Changing a helical minibinder against a Methanoplanus response regulator receiver protein

The binder covers two neighbouring stretches of the target's surface: one face of a helix, and a proline-containing loop with the start of the helix that follows it. Nonpolar side chains lie among charged ones across this patch. The target is a response regulator receiver protein from Methanoplanus, possibly a single domain of it, and the binder has 73 residues. All structures and binding outcomes here come from computation, and none has been measured.

Target sequence: MLLIYGCAGIVDMVCSEMLSNKKILIAEDEAIVAMGIQDTLKSFGYGISGIVQSGEEVFRHLAKEKPDLLIMDINLKGDLNGIETAEKIKSEFDIPVIFLTAYSKDEIFRKFAKNEPFRYLNKPCRPSDLFNEVESAIADSG

Starting binder: PPEDTILIIFIILDIKYIIRNTPYYIKLIKEYKKSKSSKERMRLRQKQKETLRFILELIIEVIIDIQILIENQ

At the start, the binder's first helix lies along the target helix that runs from Ile32 to Phe44, and also reaches the target's Pro127, Ser128 and Phe131. The binder's second helix meets the target loop of Pro124, Cys125 and Arg126, and the target's Glu30. Changes always refer to binder residues. Each mutant is made from the incumbent, the best design so far, and is compared with it.

Tyr17→Ser together with Glu61→Ala is predicted to destabilize the complex severely. In the incumbent, Tyr17 rests against the target's Gly36 and Pro127 and hydrogen bonds to the Gly36 backbone and to Thr40. Glu61, on the second helix, forms a salt bridge with the target's Arg126. The mutant cannot be placed reliably, so it has no contacts to read. Serine is probably too short to stand in for tyrosine and alanine has no charge, but the two effects cannot be separated. Neither change is kept.

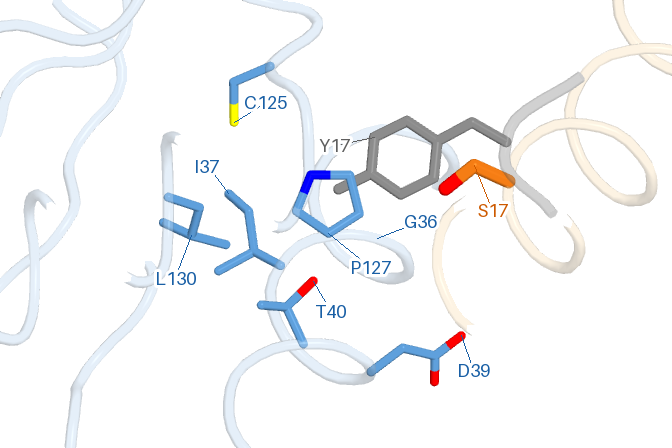
Tyr17→Ser near the target's Gly36, Thr40 and Pro127, with the old side chain in gray, the new one in orange and target residues in blue. Here and below, any dashes link polar atoms that lie close in one sampled model; the text follows the consensus of the predictions, so the two can differ.

The mutant carrying Phe10→Leu and Asp14→Asn outperforms the incumbent in silico. On the first helix, Phe10 touches the target's Phe44, Pro127, Ser128 and Phe131, and leucine keeps all of these except Phe131. Position 14 only grazes the target's Pro127, whether aspartate or asparagine. Elsewhere, the binder's Leu13 gains contact with the target's Phe44, and its Leu58 with Arg126. The smaller leucine may let the helices settle closer, or removing a charge beside a nonpolar patch may help. Neither change can be credited alone, and both pass into the new incumbent.

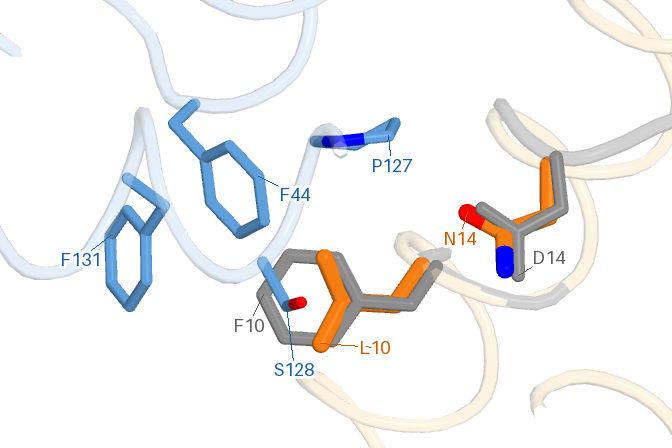
Phe10→Leu and Asp14→Asn with the target's Phe44, Pro127, Ser128 and Phe131.

Phe54→Gln is predicted to be highly damaging. From the second helix, the phenylalanine ring lies against Pro124, Cys125 and Arg126 in the target loop, and with glutamine there the model finds no trustworthy arrangement of the complex. A flexible, polar amide is presumably a poor substitute for a broad nonpolar face on this loop. Phe54 stays.

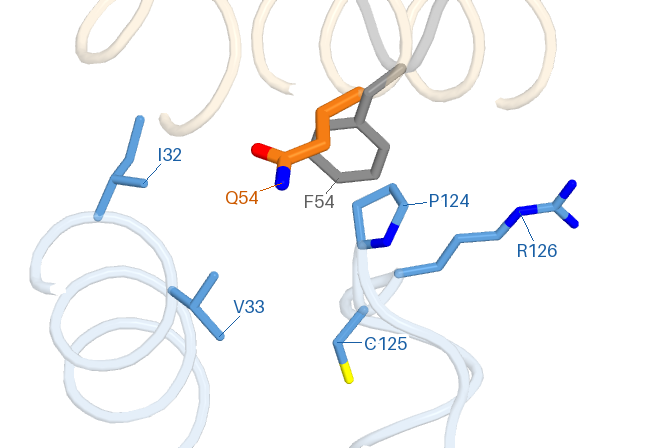
Phe54→Gln beside the target's Pro124, Cys125 and Arg126.

Glu50→Lys is predicted to boost binding. Glu50, on the second helix, has no lasting contact with the target, whereas lysine hydrogen bonds to the backbone of the target's Ala102. The salt bridge from the binder's Glu61 to the target's Arg126, which had lapsed, also returns. Lysine's long side chain can donate a hydrogen bond to a backbone carbonyl, which glutamate cannot normally do, and this may account for the gain. The mutant becomes the incumbent.

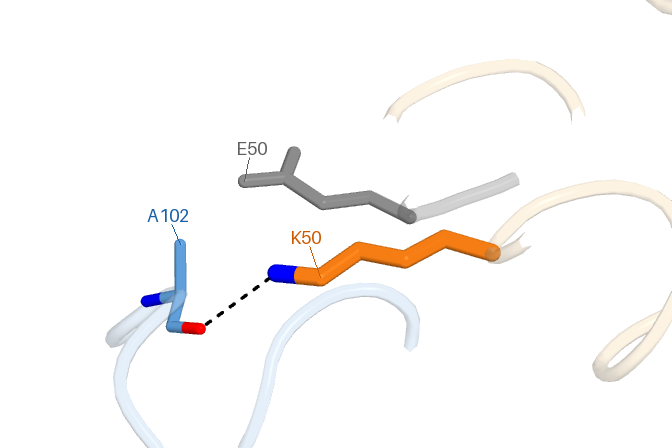
Glu50→Lys and the target's Ala102.

With Ile12→Ser and Tyr24→Asn, both on the first helix, the design underperforms badly in silico. Ile12 leans on the target's Val11, and serine loses that contact. Asn24 still touches the target's Ile32, as the tyrosine does, but the binder's Asn21 no longer reaches it. The binder's Lys50 picks up a hydrogen bond to the backbone of the target's Lys123. Both changes replace a large side chain with a small polar one, so reduced nonpolar burial is a plausible cause, though its division between them is unknown. The incumbent stands.

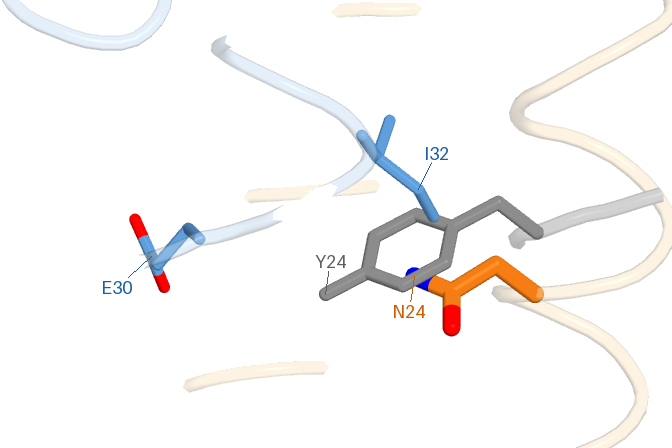
Tyr24→Asn with the target's Glu30 and Ile32.

Pairing Ile12→Met with Phe54→Val is predicted to diminish binding sharply. Methionine preserves the contact with the target's Val11. Valine holds on to the target's Pro124 but falls short of Cys125 and Arg126, and the binder's Tyr17 loses its packing on Gly36 and its hydrogen bonds to Gly36 and Thr40. New contacts, from the binder's Tyr24, Lys50 and Leu58 to the target's Glu30, Pro124 and Pro127 respectively, do not compensate. Alongside the glutamine result, this suggests that position 54 needs size as well as nonpolar character, although Met12 may contribute. Both changes are dropped.

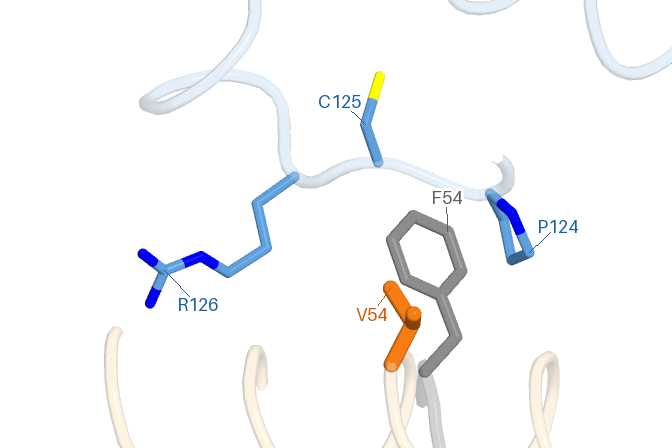
Phe54→Val against the target's Pro124, Cys125 and Arg126.

Asn21→Gln is predicted to destabilize the complex. Either amide sits against the target's Ile32 from the first helix, and the only other difference is an added contact between the binder's Ile9 and the target's Ser43. The contacts do not explain this result. Asn21 is retained.

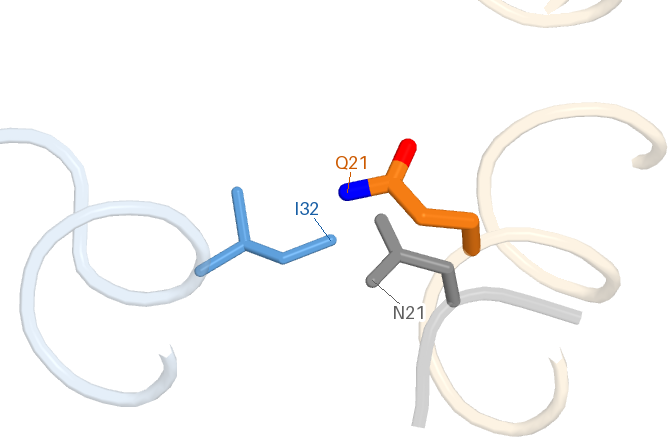
Asn21→Gln next to the target's Ile32.

Ile9→Lys is predicted to be advantageous. Early in the first helix, isoleucine touches the target's Val14 and Phe44. Lysine gives up Val14, keeps Phe44 and adds a hydrogen bond to the backbone of Ser43, near the end of the target helix. Its hydrocarbon stem can lie on the aromatic ring while its amino group reaches a backbone carbonyl, a combination that seems to suit this spot. Lys9 joins the incumbent.

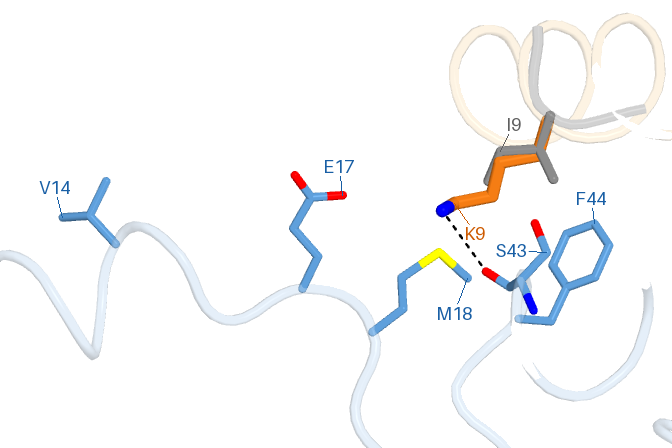
Ile9→Lys among the target's Val14, Glu17, Ser43 and Phe44.

The Tyr24→Lys mutant underperforms in silico. Lysine still touches the target's Ile32 and forms a new salt bridge with Glu30, while the binder's Lys50 gains contact with the target's Pro124. However, the binder's Asn21 comes away from Ile32, just as it does in the mutant containing Asn24. The tyrosine ring may keep this part of the helix seated on Ile32, which appears to be worth more than the added charge pair. Tyr24 remains.

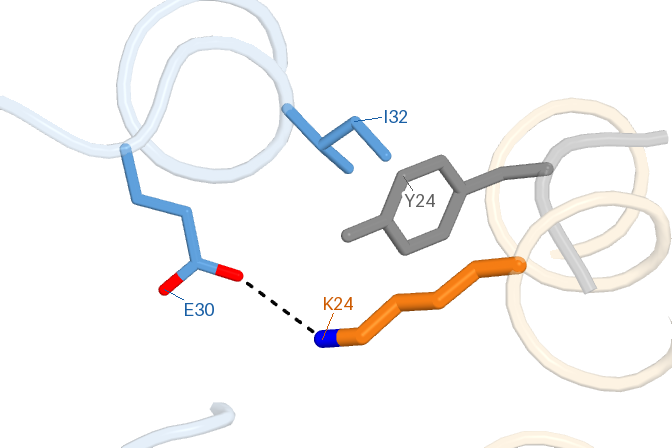
Tyr24→Lys with the target's Glu30 and Ile32.

For Leu58→Asn, the prediction is a steep fall in binding. Leu58 sits a turn beyond Phe54 on the second helix and presses against the target's Arg126. Asparagine loses this contact and merely brushes the target's Pro127. A salt bridge appears between the binder's Lys47 and the target's Glu30, without rescuing the mutant. Arginine has a hydrocarbon stem and a flat head, and leucine probably covers these better than a short amide can. The change is discarded.

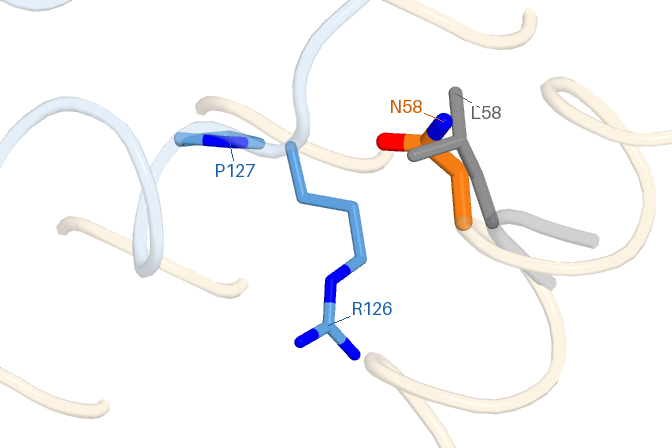
Leu58→Asn near the target's Arg126 and Pro127.

Leu58→Gly is predicted to destabilize the complex greatly. Without a side chain, position 58 scarcely meets the target's Arg126. The binder's Pro2 now touches the target's Val14, and the bridge from its Lys47 to Glu30 appears again. Glycine also tends to weaken helices, but since asparagine fares poorly too, the loss of nonpolar packing is the simpler shared explanation. Leu58 stays.

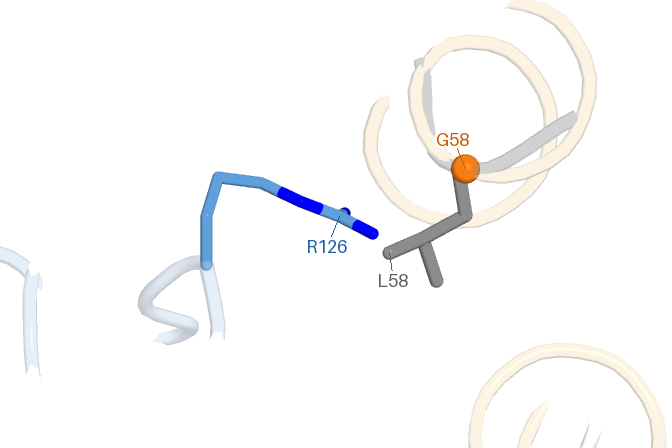
Leu58→Gly and the target's Arg126, with the old binder laid onto the new pose.

Arg20→Glu is predicted to be damaging. From the first helix, arginine lies across the target's Ile32 and Met35 and forms a salt bridge with Asp39. Glutamate does none of this and puts a negative charge close to that of Asp39. The binder's Lys16 resumes its starting salt bridge with Asp39, which may soften the effect, but repulsion and lost packing probably outweigh it. The incumbent keeps Arg20.

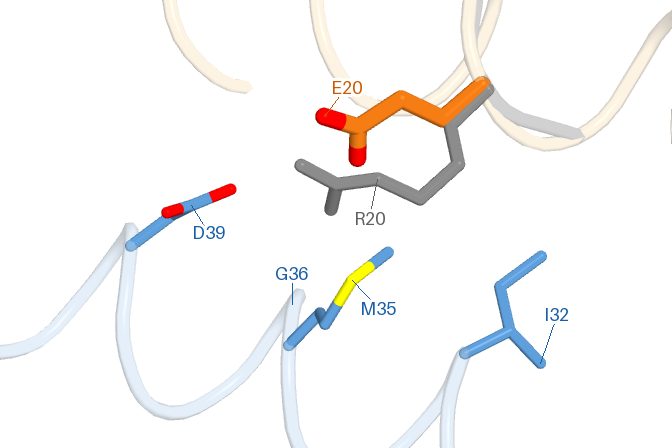
Arg20→Glu with the target's Ile32, Met35 and Asp39.

Ile6→Ser underperforms by a wide margin in silico. Near the start of the first helix, Ile6 contacts the target's Phe131, the residue that position 10 stopped touching when it became leucine. Serine leaves Phe131 and only skims the target's Phe44, and the binder's Lys47 again pairs with the target's Glu30. A small hydroxyl side chain likely leaves this aromatic patch poorly covered. Ile6 is kept.

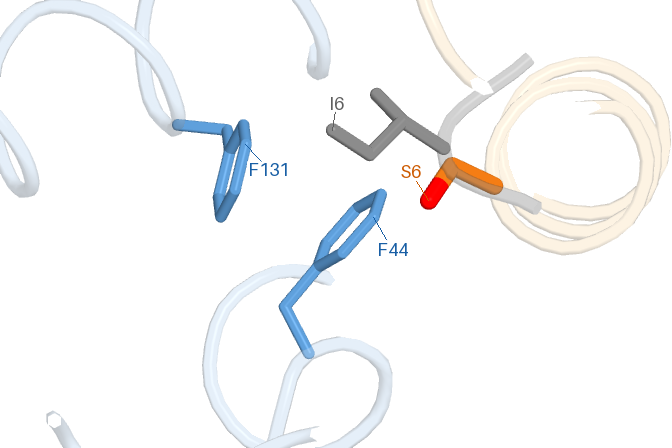
Ile6→Ser with the target's Phe44 and Phe131.

Thr5→Ser is predicted to be tolerated, leaving binding about the same. Neither side chain makes a persistent contact with the target, although the position is next to Ile6 on the first helix. The bridge between the binder's Lys47 and the target's Glu30 forms here too, with no evident benefit. A conservative change outside the interface probably has little to disturb, and the incumbent is left as it is.

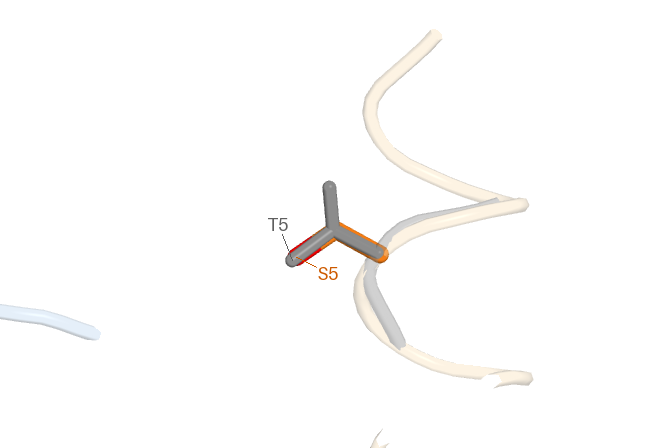
Thr5→Ser, with the old binder laid onto the new pose and no target residue near enough to draw.

Lys9→Tyr is predicted to diminish binding substantially. Tyrosine still contacts the target's Phe44, but the hydrogen bond to the Ser43 backbone is gone and the binder shifts on the target. The binder's Asn21 loses the target's Ile32, and its Glu61 loses the salt bridge to Arg126. Isoleucine, lysine and tyrosine all touch Phe44, so lysine's advantage seems to lie in its polar tip, while the bulky ring may additionally push the binder out of place. Lys9 remains.

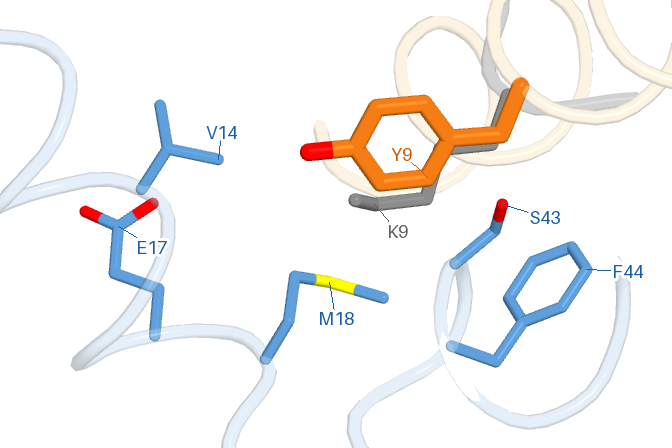
Lys9→Tyr among the target's Val14, Glu17, Ser43 and Phe44.

Combining Asn14→Tyr with Lys50→Tyr is predicted to be severely damaging. In the incumbent, Asn14 now rests on the target's Pro127, while Lys50 only just reaches Ala102, so its earlier hydrogen bond appears fragile. No dependable binding geometry emerges for the mutant. A large ring at position 14 could crowd Pro127, but there are no contacts to confirm this, and either change could be responsible. Neither is adopted.

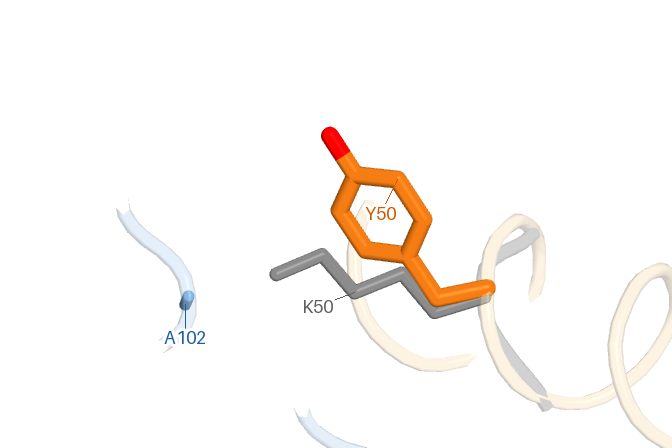
Lys50→Tyr and the target's Ala102, with the mutant laid onto the earlier design's pose.

The mutant with Tyr17→Gln and Glu61→Leu underperforms in silico. Glutamine lacks tyrosine's hydrogen bonds to the target's Gly36 and Thr40, and only grazes Gly36, Cys125 and Pro127. Leucine gives up Glu61's salt bridge to the target's Arg126 and hydrogen bond to Ser128. The binder's Leu10 and Asn14 lose the target's Pro127, and its Leu58 loses Arg126. Instead, the binder's Leu7 and Leu10 touch the target's Met1 and Tyr5, and its Lys47 pairs with Glu30. The central interface seems to loosen, but positions 17 and 61 have again changed together, so their shares are unknown. Both changes are set aside.

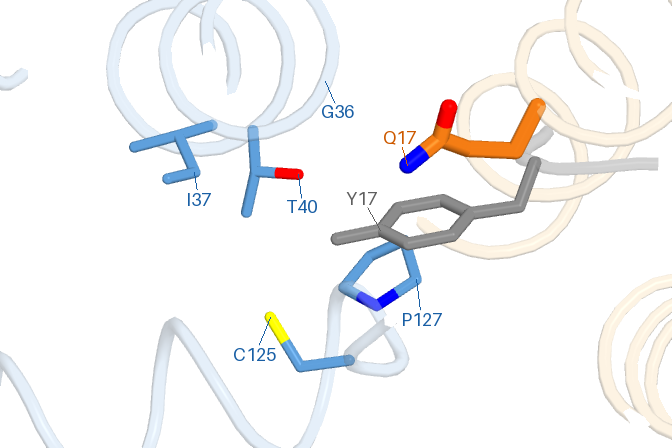
Tyr17→Gln near the target's Gly36, Thr40, Cys125 and Pro127.

The best design overall carries Ile9→Lys, Phe10→Leu, Asp14→Asn and Glu50→Lys. It far outperforms the starting binder in silico, and its interface is modelled with confidence.

Final binder: PPEDTILIKLIILNIKYIIRNTPYYIKLIKEYKKSKSSKERMRLRQKQKKTLRFILELIIEVIIDIQILIENQ

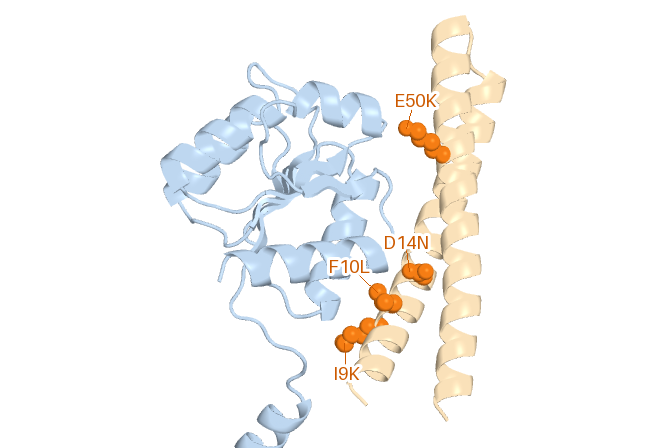
The whole final complex, with the target in pale blue, the binder in pale orange and side chains that differ from the start as orange spheres.

Against this target, the predictions favor a first helix that lays nonpolar side chains over Phe44, Pro127 and Phe131, as the binder's Ile6, Leu10 and Leu13 do between them. Leu10 and the neutral Asn14 are supported only as a pair. Position 9 does best with lysine, which both lies on the target's Phe44 and bonds to the Ser43 backbone. The binder's Tyr17 supplies packing and hydrogen bonds at the target's Gly36 and Thr40, although it is never changed alone. Further along, the predictions favor a long positive side chain at 20 facing the target's Asp39, with asparagine at 21 and tyrosine at 24 against Ile32.

On the second helix, they favor a large aromatic residue at 54 over the target's Pro124 to Arg126, and leucine at 58 against Arg126. Glu61 complements Arg126 and Ser128, though its separate worth is untested. Lysine is preferred to glutamate at 50, even without a steady contact in the final model. The changes to avoid are small or polar residues at 6, 54 and 58, tyrosine at 9, and a negative charge at 20. A new salt bridge to the target's Glu30 is not predicted to repay lost packing.